# Side-chain swaps in an antibody Fv against a cupin domain

The target is a cupin type-2 domain-containing protein from the Parcubacteria group.

Target sequence: MENKEKIKQRMLREGFSIISEYDDPPNEVFPDHDHPGDQLLIIVRGSIEVTVSGKTSILKPRDEIFFPAKVVHKAKIGPEGCLYIDGERPAAQE

Starting Fv, numbered sequentially along each chain: VH: EVQLLESGGGLVQPGGSLRLSCAASGITFSSRDALYWVRQAPGKGLEWIGSIRGSGSGFTYYADSAKGRFTISRDNSKNTLYLQMNSLRAEDTAVYYCARDPDGSYYGFALWGQGTLVTVSS VL: DIQMTQSPSSLSASVGDRVTITCQASESIDSWLLAWYQQKPGKAPKLLIYRASNLQSGVPSRFSGSGSGTDFTLTISSLQPEDFATYYCQQYGSYDNATITFGGGTKVEIK

All structures and outcomes here come from computation, and none has been measured experimentally.

## 1. Heavy-chain S55->D and light-chain D96->E

With heavy-chain S55->D and light-chain D96->E, the binder is predicted to bind less tightly than the starting design. S55, in CDR-H2, hydrogen-bonds to target E21 through both backbone and side chain, while D96, in CDR-L3, only grazes target S17. The variant has no reliable placement on the target. An aspartate may be repelled by E21, though the two swaps cannot be separated.

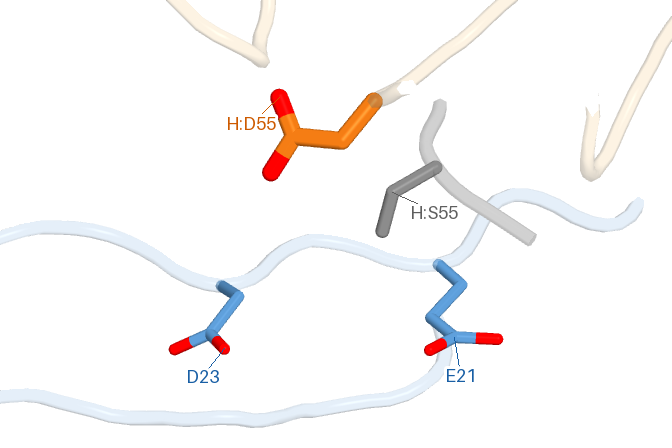
Heavy-chain S55->D beside target E21 and D23, with the old side chain gray, the new one orange and target residues blue. Each close-up shows one of several predicted models, with close polar atoms joined by dashes; only those that persist from model to model count as bonds in the text.

## 2. Heavy-chain R53->M and light-chain Y95->L

After heavy-chain R53->M and light-chain Y95->L, the modelled binder holds the target far more loosely than the starting design does. R53, in CDR-H2, lies against target I18 and S20, hydrogen-bonds to S20 and pairs its backbone with E21. Y95, in CDR-L3, rests on target I18, E88, R89 and P90, and its backbone bonds to S17. No dependable complex emerges, perhaps because methionine lacks arginine's polar tip and leucine covers less surface than tyrosine.

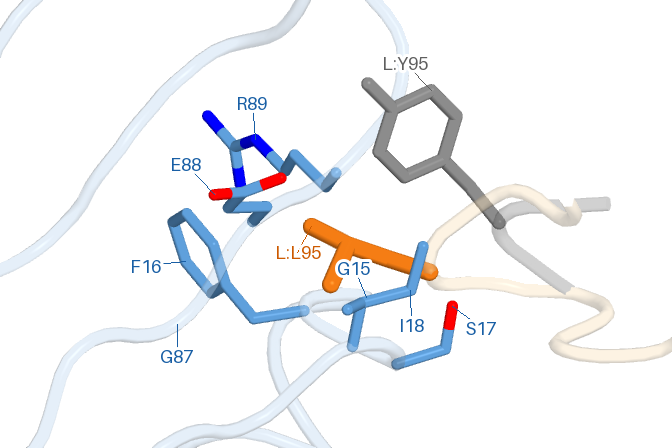
Light-chain Y95->L laid onto the earlier pose, near target S17, I18, E88 and R89.

## 3. Heavy-chain D103->N and light-chain S94->T

The complex bearing heavy-chain D103->N and light-chain S94->T is predicted to be about as tight as the starting one. In CDR-H3, D103 brushes target Y22, and asparagine brushes F30 as well. In CDR-L3, threonine gives up serine's faint contact with target S17 and I18. Heavy-chain R53 also loses its backbone bond to E21. Both swapped positions seem peripheral, and neither swap is kept.

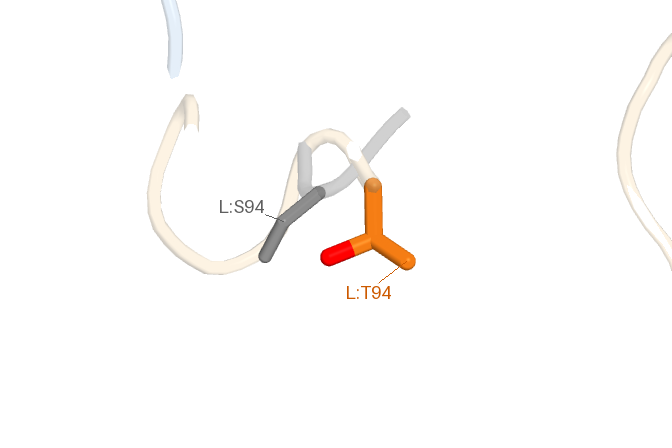
Light-chain S94->T, with no target residue close enough to draw.

## 4. Light-chain A98->N

The light-chain A98->N swap hurts predicted binding. This CDR-L3 alanine lightly touches target S17 and I18, and the asparagine variant finds no convincing pose. A larger, polar side chain may fit poorly beside the hydrophobic I18.

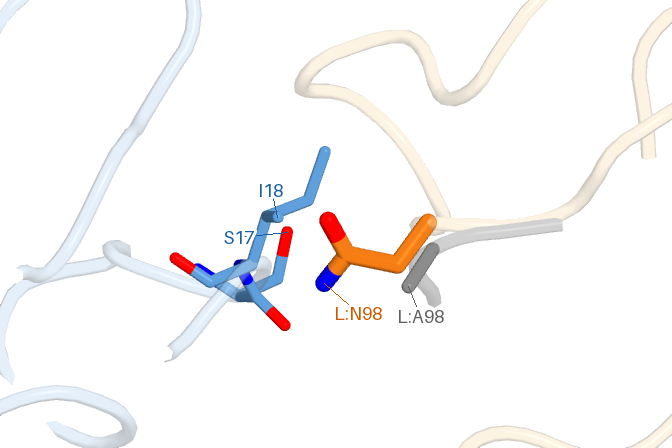
Light-chain A98->N laid onto the earlier pose, beside target S17 and I18.

## 5. Light-chain L33->W and Y92->T

Following light-chain L33->W and Y92->T, predicted binding is greatly enhanced, and this variant becomes the best design so far. Position 33, in CDR-L1, just reaches target P36 as either residue, and position 92, in CDR-L3, makes no lasting target contact as either. Neighbouring light-chain W32 stops packing against target H35. These contacts do not explain the gain. Aromatic rings often sit well against proline, and the pair may reshape the loops, but neither swap can be credited alone.

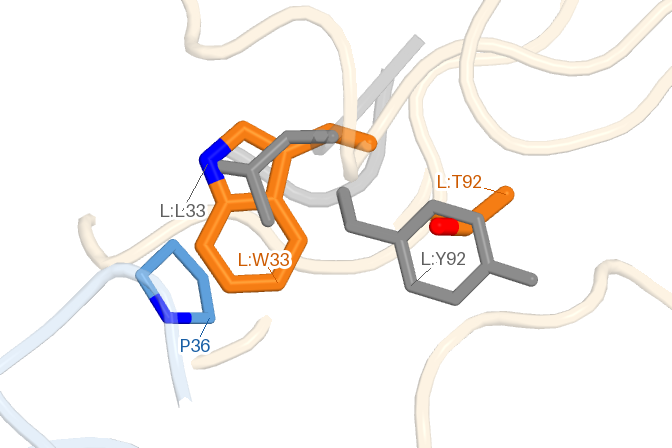
Light-chain L33->W and Y92->T, shown with target P36.

## 6. Heavy-chain G54->N and S55->H

Between the best design so far and the variant with heavy-chain G54->N and S55->H, the former is predicted to bind far better. In CDR-H2, G54 skims target E21 and S55 hydrogen-bonds to it. The variant cannot be placed with confidence, possibly because two larger side chains crowd the loop where it meets the target strand.

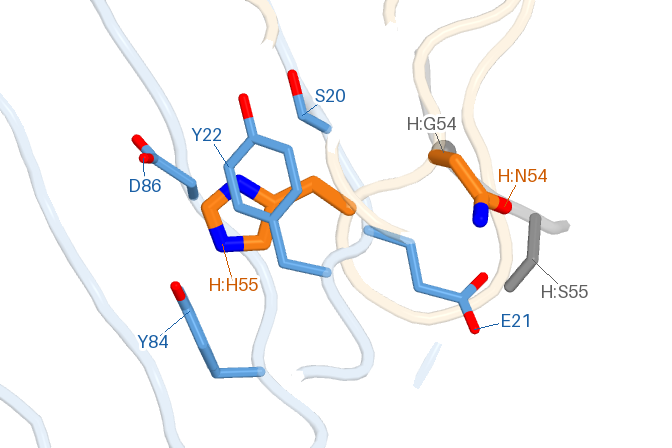
Heavy-chain G54->N and S55->H laid onto the earlier pose, near target S20, E21 and Y22.

## 7. Heavy-chain G54->S

With heavy-chain G54->S, the modelled binder appears to bind as tightly as the best design so far. The new serine hydrogen-bonds to target E21, but heavy-chain S55 loses its own bond to E21, and heavy-chain S31 loses one to target D24. The gain and losses seem to cancel, and glycine stays.

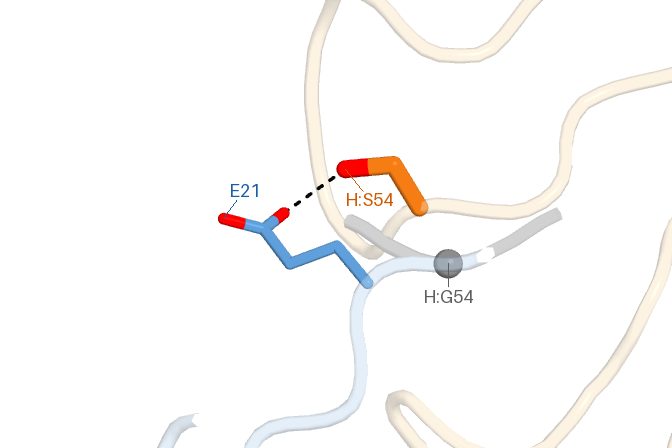
Heavy-chain G54->S beside target E21.

## 8. Heavy-chain G54->S and G58->E

After heavy-chain G54->S and G58->E, the binder is expected to hold the target more loosely than the best design so far does. S54 again bonds to target E21, and the bond from heavy-chain S31 to target D24 again disappears. Position 58, also in CDR-H2, keeps its backbone bond to K8 on a target helix, but the glutamate adds no salt bridge. Since G54->S alone is neutral, G58->E is the likely cause, perhaps because the loop needs glycine's flexibility there.

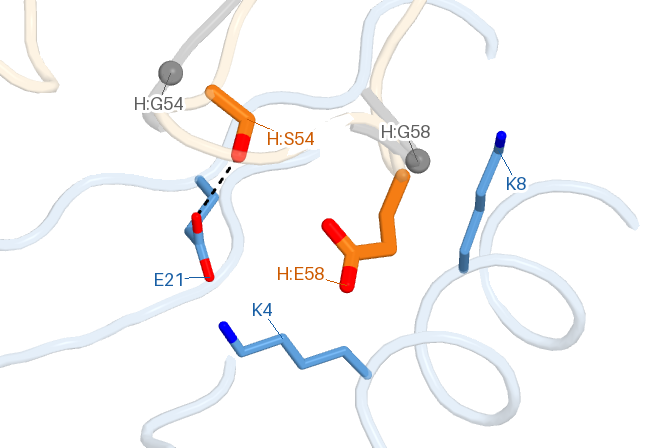
Heavy-chain G54->S and G58->E with target K4, K8 and E21.

## 9. Heavy-chain S30->T

The complex bearing heavy-chain S30->T is predicted to be tighter, and this variant becomes the best design so far. Neither residue at this CDR-H1 position touches the target consistently. Elsewhere in the heavy chain, S55 gains a backbone bond to target E21, while S31 loses its bond to D24 and F59 its packing against K8. The benefit is presumably indirect, as the branched threonine may steady the loop.

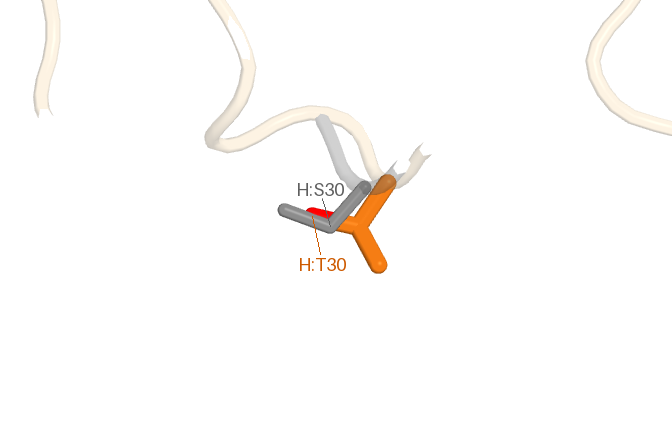
Heavy-chain S30->T, with no target residue close enough to draw.

## 10. Heavy-chain S55->D and light-chain W33->L

Combining heavy-chain S55->D with light-chain W33->L hurts predicted binding severely. In the best design so far, the S55 backbone bonds to target E21, and W33 now packs against target P36. The variant has no credible pose. Placing a negative charge near E21 and removing the ring from P36 could both contribute.

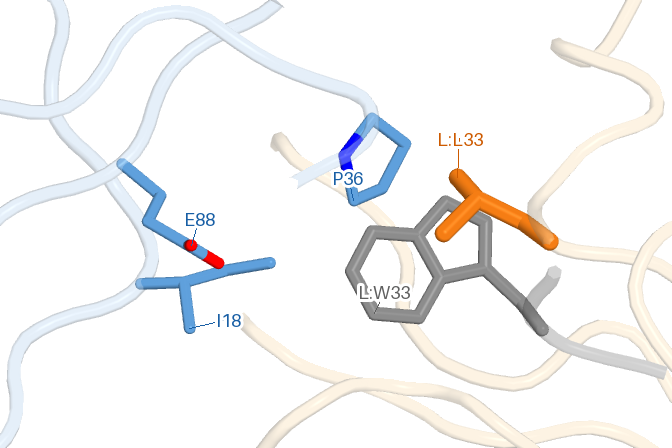
Light-chain W33->L near target I18, P36 and E88.

## 11. Heavy-chain R53->K and S55->D

Following heavy-chain R53->K and S55->D, predicted binding is greatly reduced. Both original residues engage the target strand from I18 to E21, and with both replaced the binder's position is uncertain. Lysine keeps the positive charge but offers fewer hydrogen-bonding options than arginine, while aspartate again brings an acid toward E21. Either could be responsible.

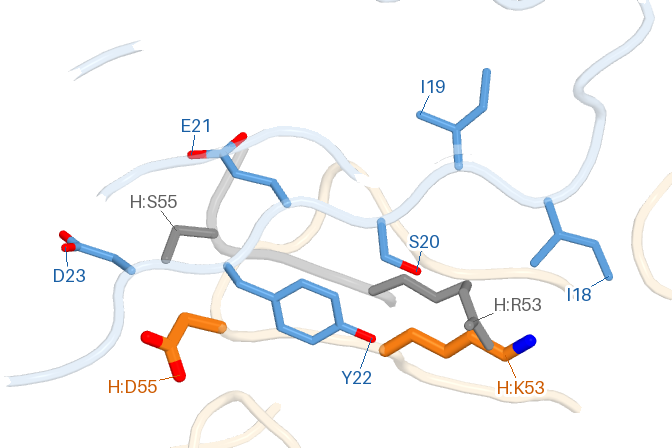
Heavy-chain R53->K and S55->D along target I18 to D23.

## 12. Heavy-chain R53->Q and light-chain N97->E

Of the best design so far and the variant with heavy-chain R53->Q and light-chain N97->E, the variant is by far the weaker predicted binder. Glutamine retains the packing against target S20 and the backbone bond to E21, but loses the I18 contact and the S20 hydrogen bond. In CDR-L3, glutamate drops asparagine's marginal contact with target S17. Heavy-chain F59 regains K8, but heavy-chain S55 loses its bond to E21 and light-chain Y95 leaves E88. The shorter side chain at 53 is the likelier cause, though it is not isolated.

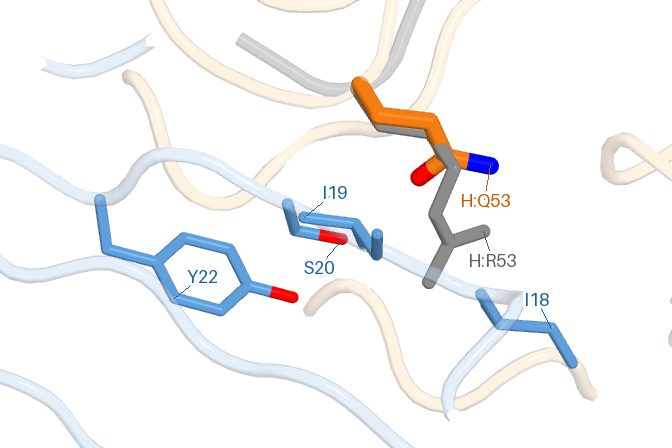
Heavy-chain R53->Q beside target I18, I19, S20 and Y22.

## 13. Heavy-chain G56->S

With heavy-chain G56->S, the binder is predicted to bind less tightly than the best design so far. The glycine backbone bonds to target E21, whereas serine makes no stable target contact. CDR-H2 seems to rearrange: S57 gains bonds to target K4, S55 changes how it bonds to E21, and G58 releases K8. Heavy-chain Y106 also stops packing against target E88. Glycine probably allows a loop shape that serine disfavors.

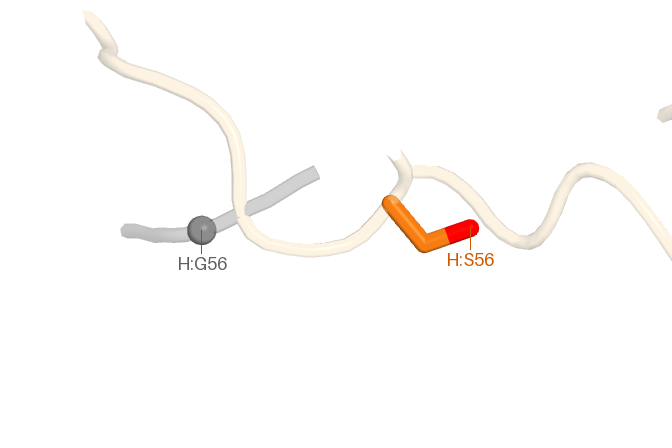
Heavy-chain G56->S with the old binder laid onto the new pose and no target residue close enough to draw.

## 14. Heavy-chain S55->D and light-chain S94->T

After heavy-chain S55->D and light-chain S94->T, the modelled binder holds the target more loosely than the best design so far does. D55 only grazes target E21, where serine made a backbone bond. T94 trades a faint contact with target I18 for a backbone bond to S17. S94->T belonged to a neutral pair earlier, whereas every variant carrying S55->D fares worse, so suspicion falls on the aspartate.

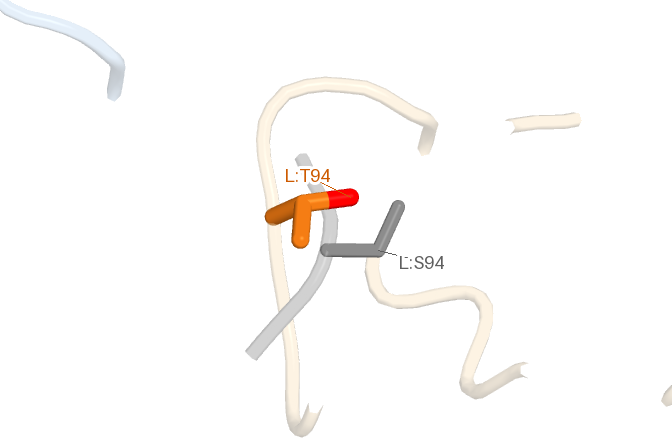
Light-chain S94->T, with no target residue close enough to draw.

## 15. Heavy-chain R53->K

The complex bearing heavy-chain R53->K is predicted to be far looser than that of the best design so far. Lysine preserves the packing against target I18 and S20 and the backbone bond to E21, but the hydrogen bond to S20 is gone. Heavy-chain Y106 also loses its packing against target E88. This lone swap shows that positive charge is not enough, and suggests that arginine's guanidinium group matters.

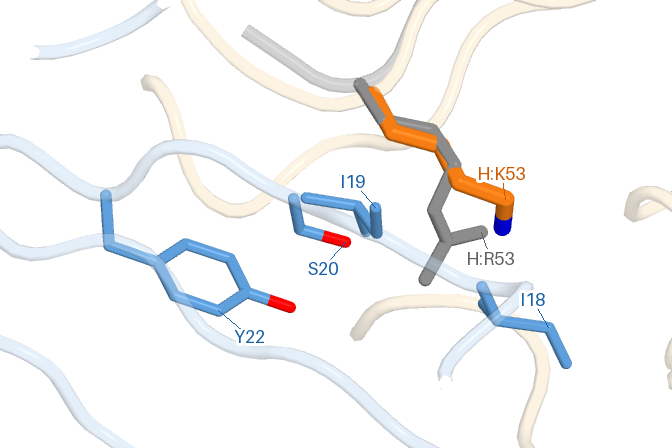
Heavy-chain R53->K beside target I18, I19, S20 and Y22.

## What the target wants from a binder

The best design overall is variant 9, which carries light-chain L33->W and Y92->T and heavy-chain S30->T. It is predicted to bind far better than the starting design, although its modelled interface is only moderately certain.

Final sequences: VH: EVQLLESGGGLVQPGGSLRLSCAASGITFTSRDALYWVRQAPGKGLEWIGSIRGSGSGFTYYADSAKGRFTISRDNSKNTLYLQMNSLRAEDTAVYYCARDPDGSYYGFALWGQGTLVTVSS VL: DIQMTQSPSSLSASVGDRVTITCQASESIDSWWLAWYQQKPGKAPKLLIYRASNLQSGVPSRFSGSGSGTDFTLTISSLQPEDFATYYCQQTGSYDNATITFGGGTKVEIK

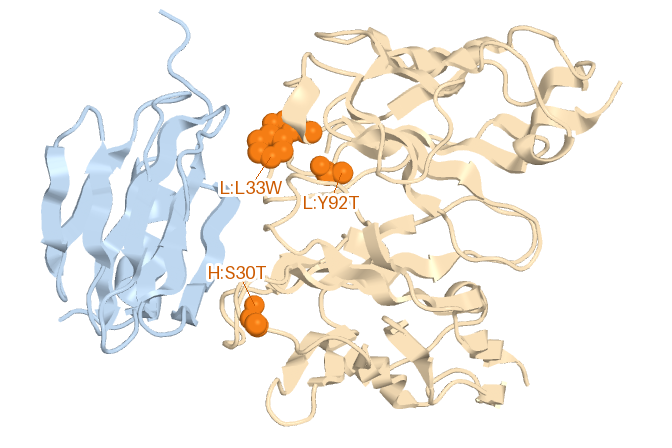
The final complex, with the target pale blue, the binder pale orange and the side chains that differ from the start as orange spheres.

The predictions favor a CDR-H2 fitted closely to the target strand from I18 to E21. In the heavy chain, this means arginine at 53 to bond with S20, a small uncharged serine at 55, and glycines at 56 and 58, whose backbones reach E21 and K8. Position 54 accepts glycine or serine. Threonine is preferred to serine at 30, despite making no steady target contact.

In the light chain, the predictions favor W33 against target P36, together with T92, and a small alanine at 98 against I18. Y95 spans target I18 and E88 to P90, though it is never swapped alone.

Other modelled contacts remain untested. Heavy-chain S31 lies against target Y22 and D23, and R32 forms a salt bridge with D24. Heavy-chain F59 covers I19 and I85, Y61 bonds to the I19 backbone, and Y106 bonds to E88. Light-chain W32 also rests on P36.

The predictions argue against replacing heavy-chain R53, even with lysine, and against adding side chains at heavy-chain 56 or 58 or putting asparagine at light-chain 98. Acidic or bulky residues at heavy-chain 55 also look unfavorable, although that evidence comes only from paired swaps.